Side-chain preferences of a nanobody modelled against a Chryseobacterium protein

A tryptophan, the only one in the target sequence, lay on a strand at the site studied here, which also included a glutamate, a lysine and a leucine-bearing loop. The target was a secretion system C-terminal sorting domain-containing protein from Chryseobacterium, or possibly one domain of it, and the binder was a nanobody. All structures and outcomes described here were computed, and none was measured.

Target sequence: MKKLTFILLCLLSSTLSNAQLSLTKDDNTPITNGQIFTFNTTDESVATLKYKIKNISTSAINVRIKIMSIQNGTGSGFQFCYLTTCIPSVSVNAVYPSNSNAAIPIAANSETPALGYNMWNTNIGNGTTPISYVIKFYQVDGSNQETGIPITITYKYDPTALAVKETSDKFSFANVTSTLIIDNINIVTSENIAYKLYSMDGSVLLNGTMNKGKKSIDISSQNSGVYILTMKNSQGEMKSEKLIKK

Starting nanobody, numbered sequentially along its chain: DVQLVESGGGLVQPGGSLRLSCAASGFTFSSKVMSWFRQAPGKEREFIGAINESGSSAYYADSEKGRFTISRDNSKNTLYLQMNSLRPEDTAVYYCAATRGRAFFKPEDYAYWGQGTLVTVSS

The predicted pose of the binder on its target:
Amino acid sequence: MKKLTFILLCLLSSTLSNAQLSLTKDDNTPITNGQIFTFNTTDESVATLKYKIKNISTSAINVRIKIMSIQNGTGSGFQFCYLTTCIPSVSVNAVYPSNSNAAIPIAANSETPALGYNMWNTNIGNGTTPISYVIKFYQVDGSNQETGIPITITYKYDPTALAVKETSDKFSFANVTSTLIIDNINIVTSENIAYKLYSMDGSVLLNGTMNKGKKSIDISSQNSGVYILTMKNSQGEMKSEKLIKK
Amino acid sequence: DVQLVESGGGLVQPGGSLRLSCAASGFTFSSKVMSWFRQAPGKEREFIGAINESGSSAYYADSEKGRFTISRDNSKNTLYLQMNSLRPEDTAVYYCAATRGRAFFKPEDYAYWGQGTLVTVSS
């Protein structure tokens, strides 16, 4: 009992403590989960988001990129580059590389080249309505099953914005008031959201919806450990929070 | 008019080194991904590598990894290819090119091409 429990805790602790996936801009500025990049122009020199995908672990990983949602657009004119490929348009739910092709391999403690990884909206829209692209970066195993902790970002083209800006998830539609949890996850949301609670092995433990306001999710029945909460608004923007349950 | 003019080619012995230059004019050099290609007799144009707009990062074809270095000087509108440990198989006409858009791997991704400079590696 004691030895088995110790082994299980060590395995769970090892997986929980080893985030493998990281993102940066080409200049190594961190890109964090839930970050929103807002551009008020389609000018290539301003509105190209250049990224690198990093493996901060000691084992090789394989990565795919999924278009989770597109608000107020079809994906036409969203130039997306990965590996040696640039495509002029994307589609909702499309995965890059596609599931019929090999994922992006990244050796241990290594990263993708700074060249060949970028995204750029060329769609001028209607001149007033923002276009948002929600993009998820995630690992897959040998059976092409999602593993690890994903990173989701938003590329937002807002032709009426006064400046090009980057925002943290602190300024997004929903915020967790504390990431250290005793019994309840407390959320302040400015709009209706859908949420999912994941264990570190990627299993969905809870899901639901909540309305605008100050809300709570009771997780007192969950074991102590690390969890991931995802939140999605009606526009398809997504945010994730790492939580520590005591 | 857009011009890309390669120079620095010539005859070199196996194991030698050579530095190629590409002088650019007629467009905003610092706004373009630049690359080197080569074409050996009887072969298709072969991608060597590309360098981003600032010159901070380059991508190399696997066959060239470790022997060739691409650099650029945006103040001089010049692209460079440093070639080391040259082999007879490196004998080719070397071309510089500027991208049309953000894709950079295939010849059709390039809007402008130089006339090329001949490199001969002969024992």

In the starting model, Val33 of the binder's first complementarity-determining region (CDR1) rested against target Leu115. In CDR2, Glu53 formed a salt bridge with target Lys50, and Tyr59 met target Thr84, Pro113 and Leu115. CDR3 contributed residues 102 to 105. Each mutant was made from the running best and compared with it.

Valine in place of Phe105, in CDR3, was predicted to be strongly beneficial. Both side chains lay against target Thr84, and the contacts changed elsewhere. Binder Ser57 gained a hydrogen bond to the backbone of target Leu115, while binder Arg102 gained one to target Thr48 and lost its packing against Asn118. The smaller side chain may have let the neighbouring loops settle more favourably. Val105 was carried forward.

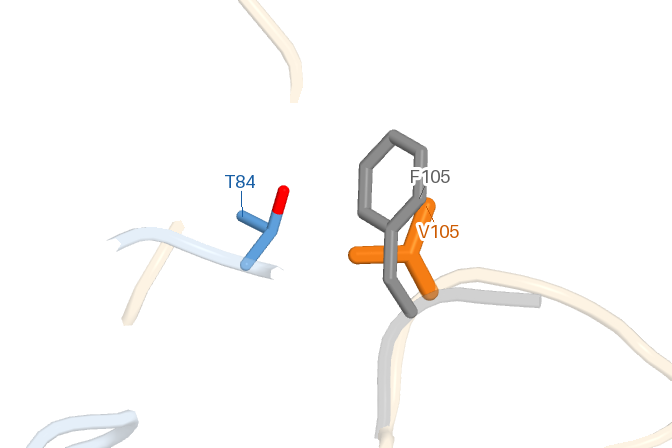
Valine (orange) in place of Phe105 (gray), with target Thr84 (blue). In every panel, a dashed line is a polar contact in that particular model; the text follows the consensus of the predictions, so the two can differ.

Tyrosine in place of Arg102, together with serine in place of Val105, was far inferior by the score. The arginine had formed a salt bridge with target Glu44, hydrogen-bonded to Thr48 and Asn118, and lain against Cys81, Cys86 and Trp120. The mutant could not be placed on the target with confidence. Tyrosine lacks the positive charge, and serine offers target Thr84 less nonpolar surface, but their effects could not be separated.

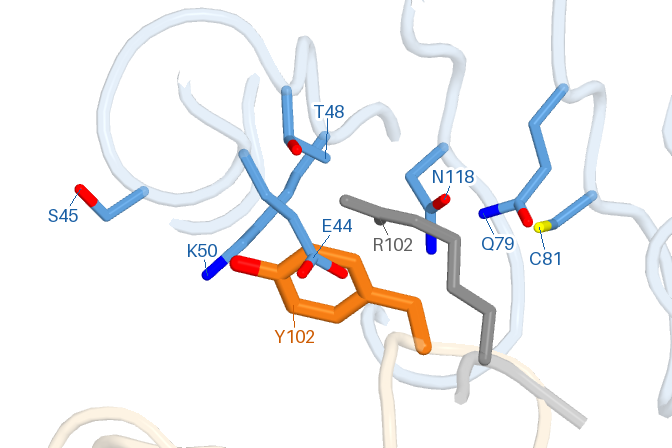
Tyrosine in place of Arg102, with target residues including Glu44, Thr48 and Asn118.

Threonine in place of Arg102, as a single mutation, was predicted to be severely deleterious. Again no reliable pose emerged, so changing this position alone was enough to unsettle the model. A short, neutral side chain presumably could neither pair with target Glu44 nor span the surface around Trp120 and Asn118.

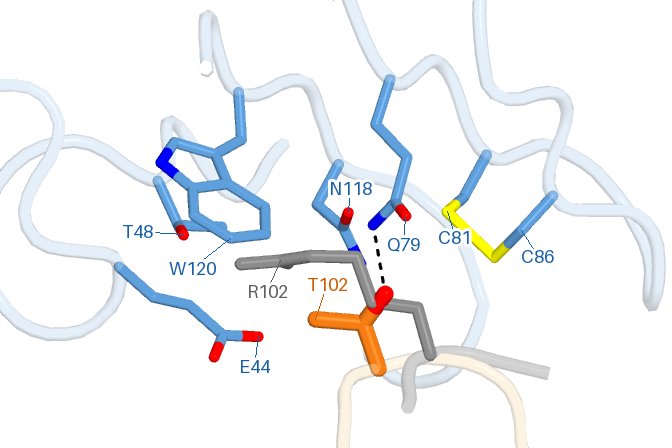
Threonine in place of Arg102, with target residues including Glu44, Asn118 and Trp120.

With leucine in place of Tyr59, in CDR2, the design was markedly inferior by the score. Tyrosine had rested on target Thr84 in the running best, and leucine did likewise, so the contacts did not explain the loss. The flat aromatic ring may have fitted this loop better than a branched side chain.

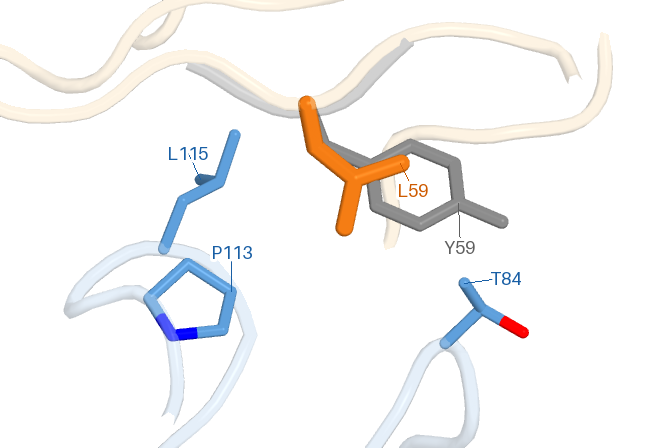
Leucine in place of Tyr59, with the old binder overlaid on the new pose near target Thr84, Pro113 and Leu115.

Leucine in place of Ala50, also in CDR2, was predicted to be very harmful. The alanine had only grazed target Leu115, and the mutant's position on the target was uncertain. A light contact need not imply spare room, and the larger side chain may have crowded either the target loop or the binder's own residues.

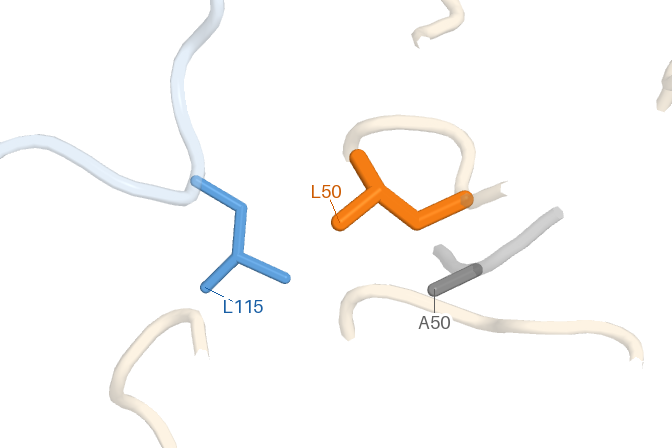
Leucine in place of Ala50, with target Leu115.

The combination of histidine in place of Tyr59 and arginine in place of Phe104 was predicted to be highly deleterious. Both original rings had touched target Thr84, and Phe104, in CDR3, had also covered target Leu115 and Gly116. No dependable complex was obtained. Polar or charged replacements plausibly suited this uncharged patch poorly, although neither could be blamed individually.

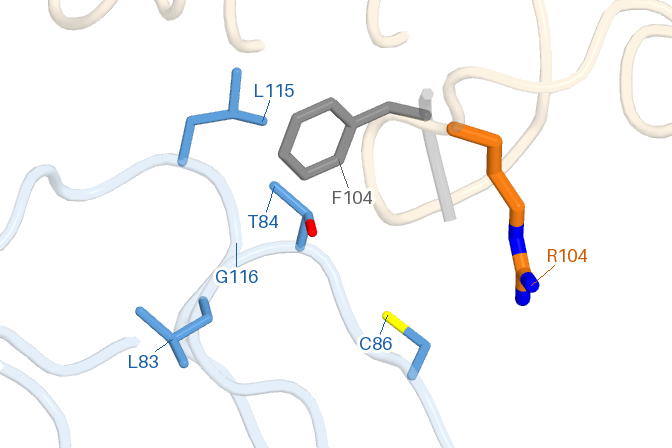
Arginine in place of Phe104, with the mutant overlaid on the earlier pose near target Thr84, Leu115 and Gly116.

A mutant carrying phenylalanine in place of Val33 and aspartate in place of Glu53 was greatly inferior by the score. Valine had contacted target Leu115 and glutamate had paired with target Lys50, whereas the mutant had no well-defined placement. The ring may have been too bulky, or aspartate, one methylene shorter, may have fallen short of the lysine despite keeping the charge.

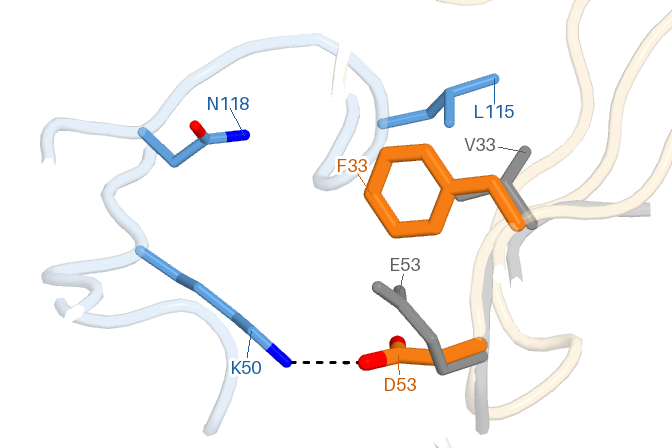
Phenylalanine in place of Val33 and aspartate in place of Glu53, with target Lys50, Leu115 and Asn118.

Lysine in place of Ser57, in CDR2, was predicted to be severely harmful. The serine had sat against target Ala114 and hydrogen-bonded to the backbone of both Ala114 and Leu115. With lysine, the pose became unreliable. A small hydroxyl-bearing residue can approach a backbone closely, and a long, charged one probably could not reproduce that geometry.

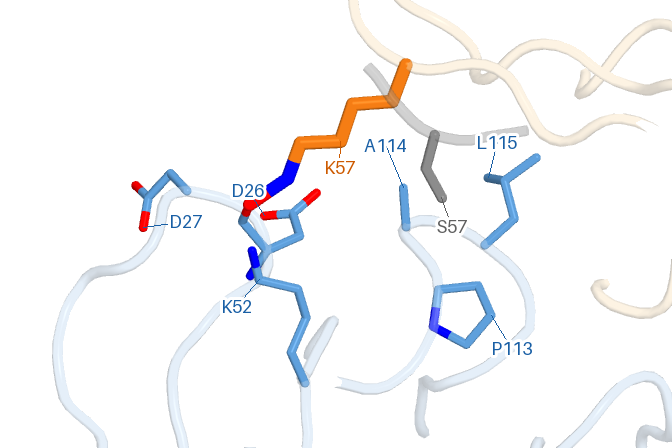
Lysine in place of Ser57, with target residues including Pro113, Ala114 and Leu115.

Introducing leucine in place of Ile51, in CDR2, and arginine in place of Ala103, in CDR3, was predicted to be strongly deleterious. Residue 51 brushed target Leu115 before and after. Arg103 kept the alanine's contact with target Cys86, but binder Arg102 lost its own contact with that cysteine. A second large cation might have disturbed its neighbour, though the mutation at 51 could also have contributed.

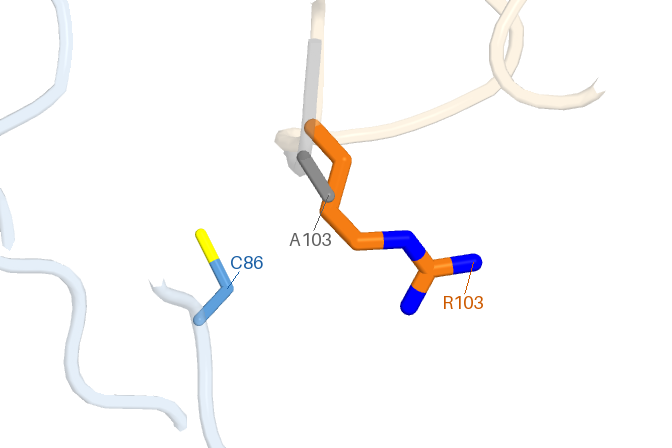
Arginine in place of Ala103, with target Cys86.

Leucine in place of Ser31, in CDR1, with glycine in place of Ala103, was superior by the score. Serine had made no consistent target contact, whereas leucine lightly touched target Ser45. Glycine kept only a marginal contact with target Cys86. Binder Arg102 lost its packing against that cysteine and its hydrogen bonds to target Thr48 and Asn118, and came near the like charge of Lys50. These changes did not account for the gain, though glycine may have eased the conformation of CDR3. Both mutations entered the running best.

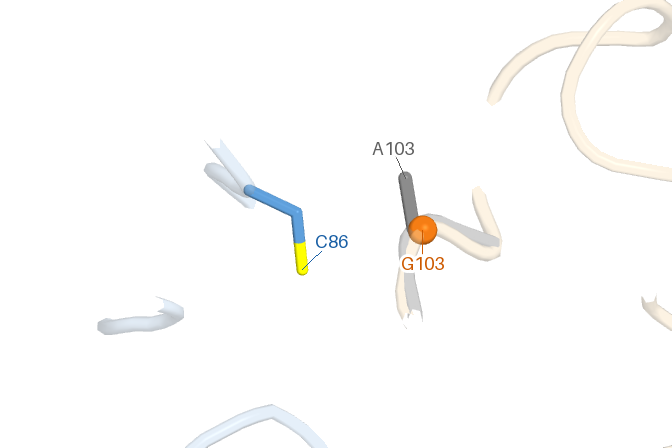
Glycine in place of Ala103, with the old binder overlaid on the new pose near target Cys86.

Asparagine in place of the new Leu31 was predicted to be helpful. Where leucine had skimmed target Ser45, asparagine packed against it, and binder Arg102 recovered its hydrogen bond to target Asn118. A polar amide was plausibly a better neighbour for this helical serine than a hydrocarbon. Asn31 was retained alongside Gly103 and Val105.

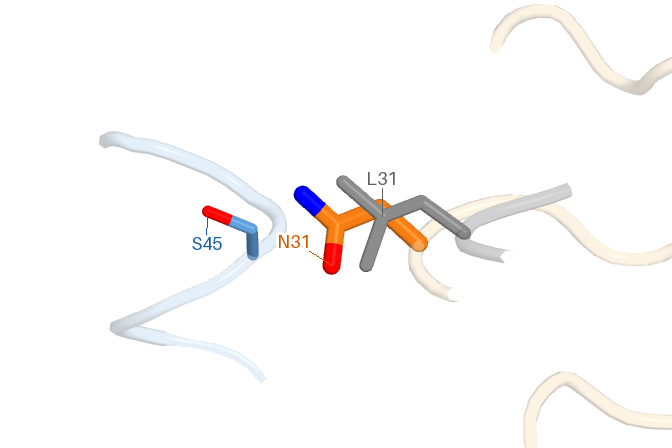
Asparagine in place of Leu31, with target Ser45.

For isoleucine in place of Phe104, the predicted effect was very harmful. The ring had spanned target Thr84, Leu115 and Gly116, and without it the binder could not be positioned reliably. Hydrophobicity alone therefore seemed insufficient. A flat ring can lie across the backbone exposed at a glycine, which a branched side chain may have been unable to do.

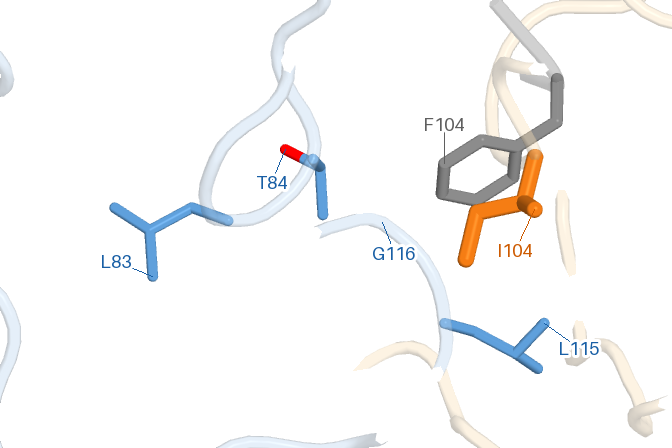
Isoleucine in place of Phe104, with target Leu83, Thr84, Leu115 and Gly116.

Serine in place of Arg102 left the design far inferior by the score. The salt bridge to target Glu44, the hydrogen bond to Asn118 and the packing against Thr48, Cys81 and Trp120 gave way to faint contacts with Gln79 and Cys86. As with threonine, lost reach and charge were the likely causes.

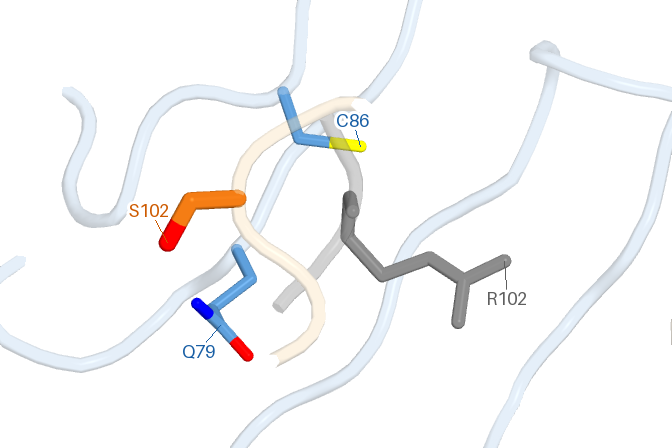
Serine in place of Arg102, with the old binder overlaid on the new pose near target Gln79 and Cys86.

Leucine in place of Tyr59, now in the background containing Asn31 and Gly103, was predicted to be highly deleterious. Leucine lay against target Pro113 and Leu115 instead of Thr84, and binder Asn31 lost its packing against target Ser45. Binder Arg102 exchanged its contact with target Thr48 for one with Gln79 and was no longer close to Lys50. These scattered changes suggested that the tyrosine helped to orient the whole binder.

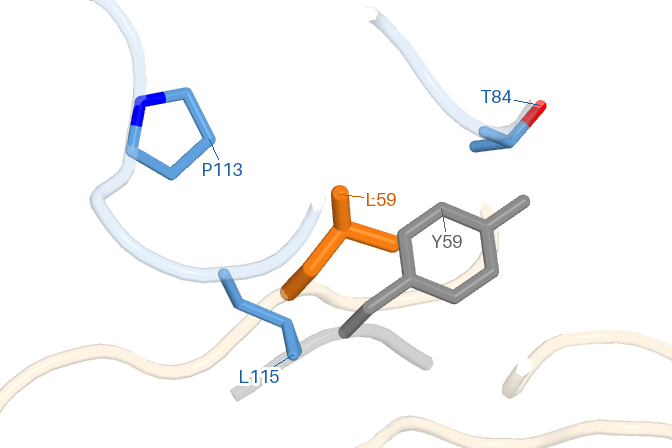
Leucine in place of Tyr59, with target Thr84, Pro113 and Leu115.

The best design overall carried asparagine in place of Ser31, glycine in place of Ala103 and valine in place of Phe105. It was far superior to the start by the score, and its interface was modelled with confidence.

Final sequence: DVQLVESGGGLVQPGGSLRLSCAASGFTFSNKVMSWFRQAPGKEREFIGAINESGSSAYYADSEKGRFTISRDNSKNTLYLQMNSLRPEDTAVYYCAATRGRGFVKPEDYAYWGQGTLVTVSS

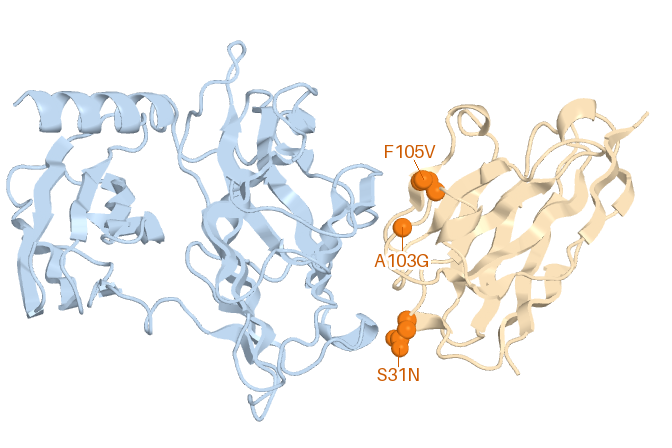
The final complex, with the target in pale blue, the binder in pale orange and the side chains that differ from the start as orange spheres.

Taken together, the predictions favoured a long, cationic arginine at binder position 102, reaching target Glu44, Asn118 and Trp120. Against the target loops bearing Thr84 and Leu115, they favoured aromatic residues, tyrosine at 59 and phenylalanine at 104, with a small serine at 57 to bond to the backbone. Compact valine was preferred to phenylalanine at 105, and polar asparagine to leucine at 31. Glycine at 103, valine at 33 and the glutamate at 53 that paired with target Lys50 were supported only by double mutants. The predictions argued against shortening or neutralising binder Arg102, replacing either ring with an aliphatic side chain, and adding bulk at binder positions 50 or 57 beside target Leu115.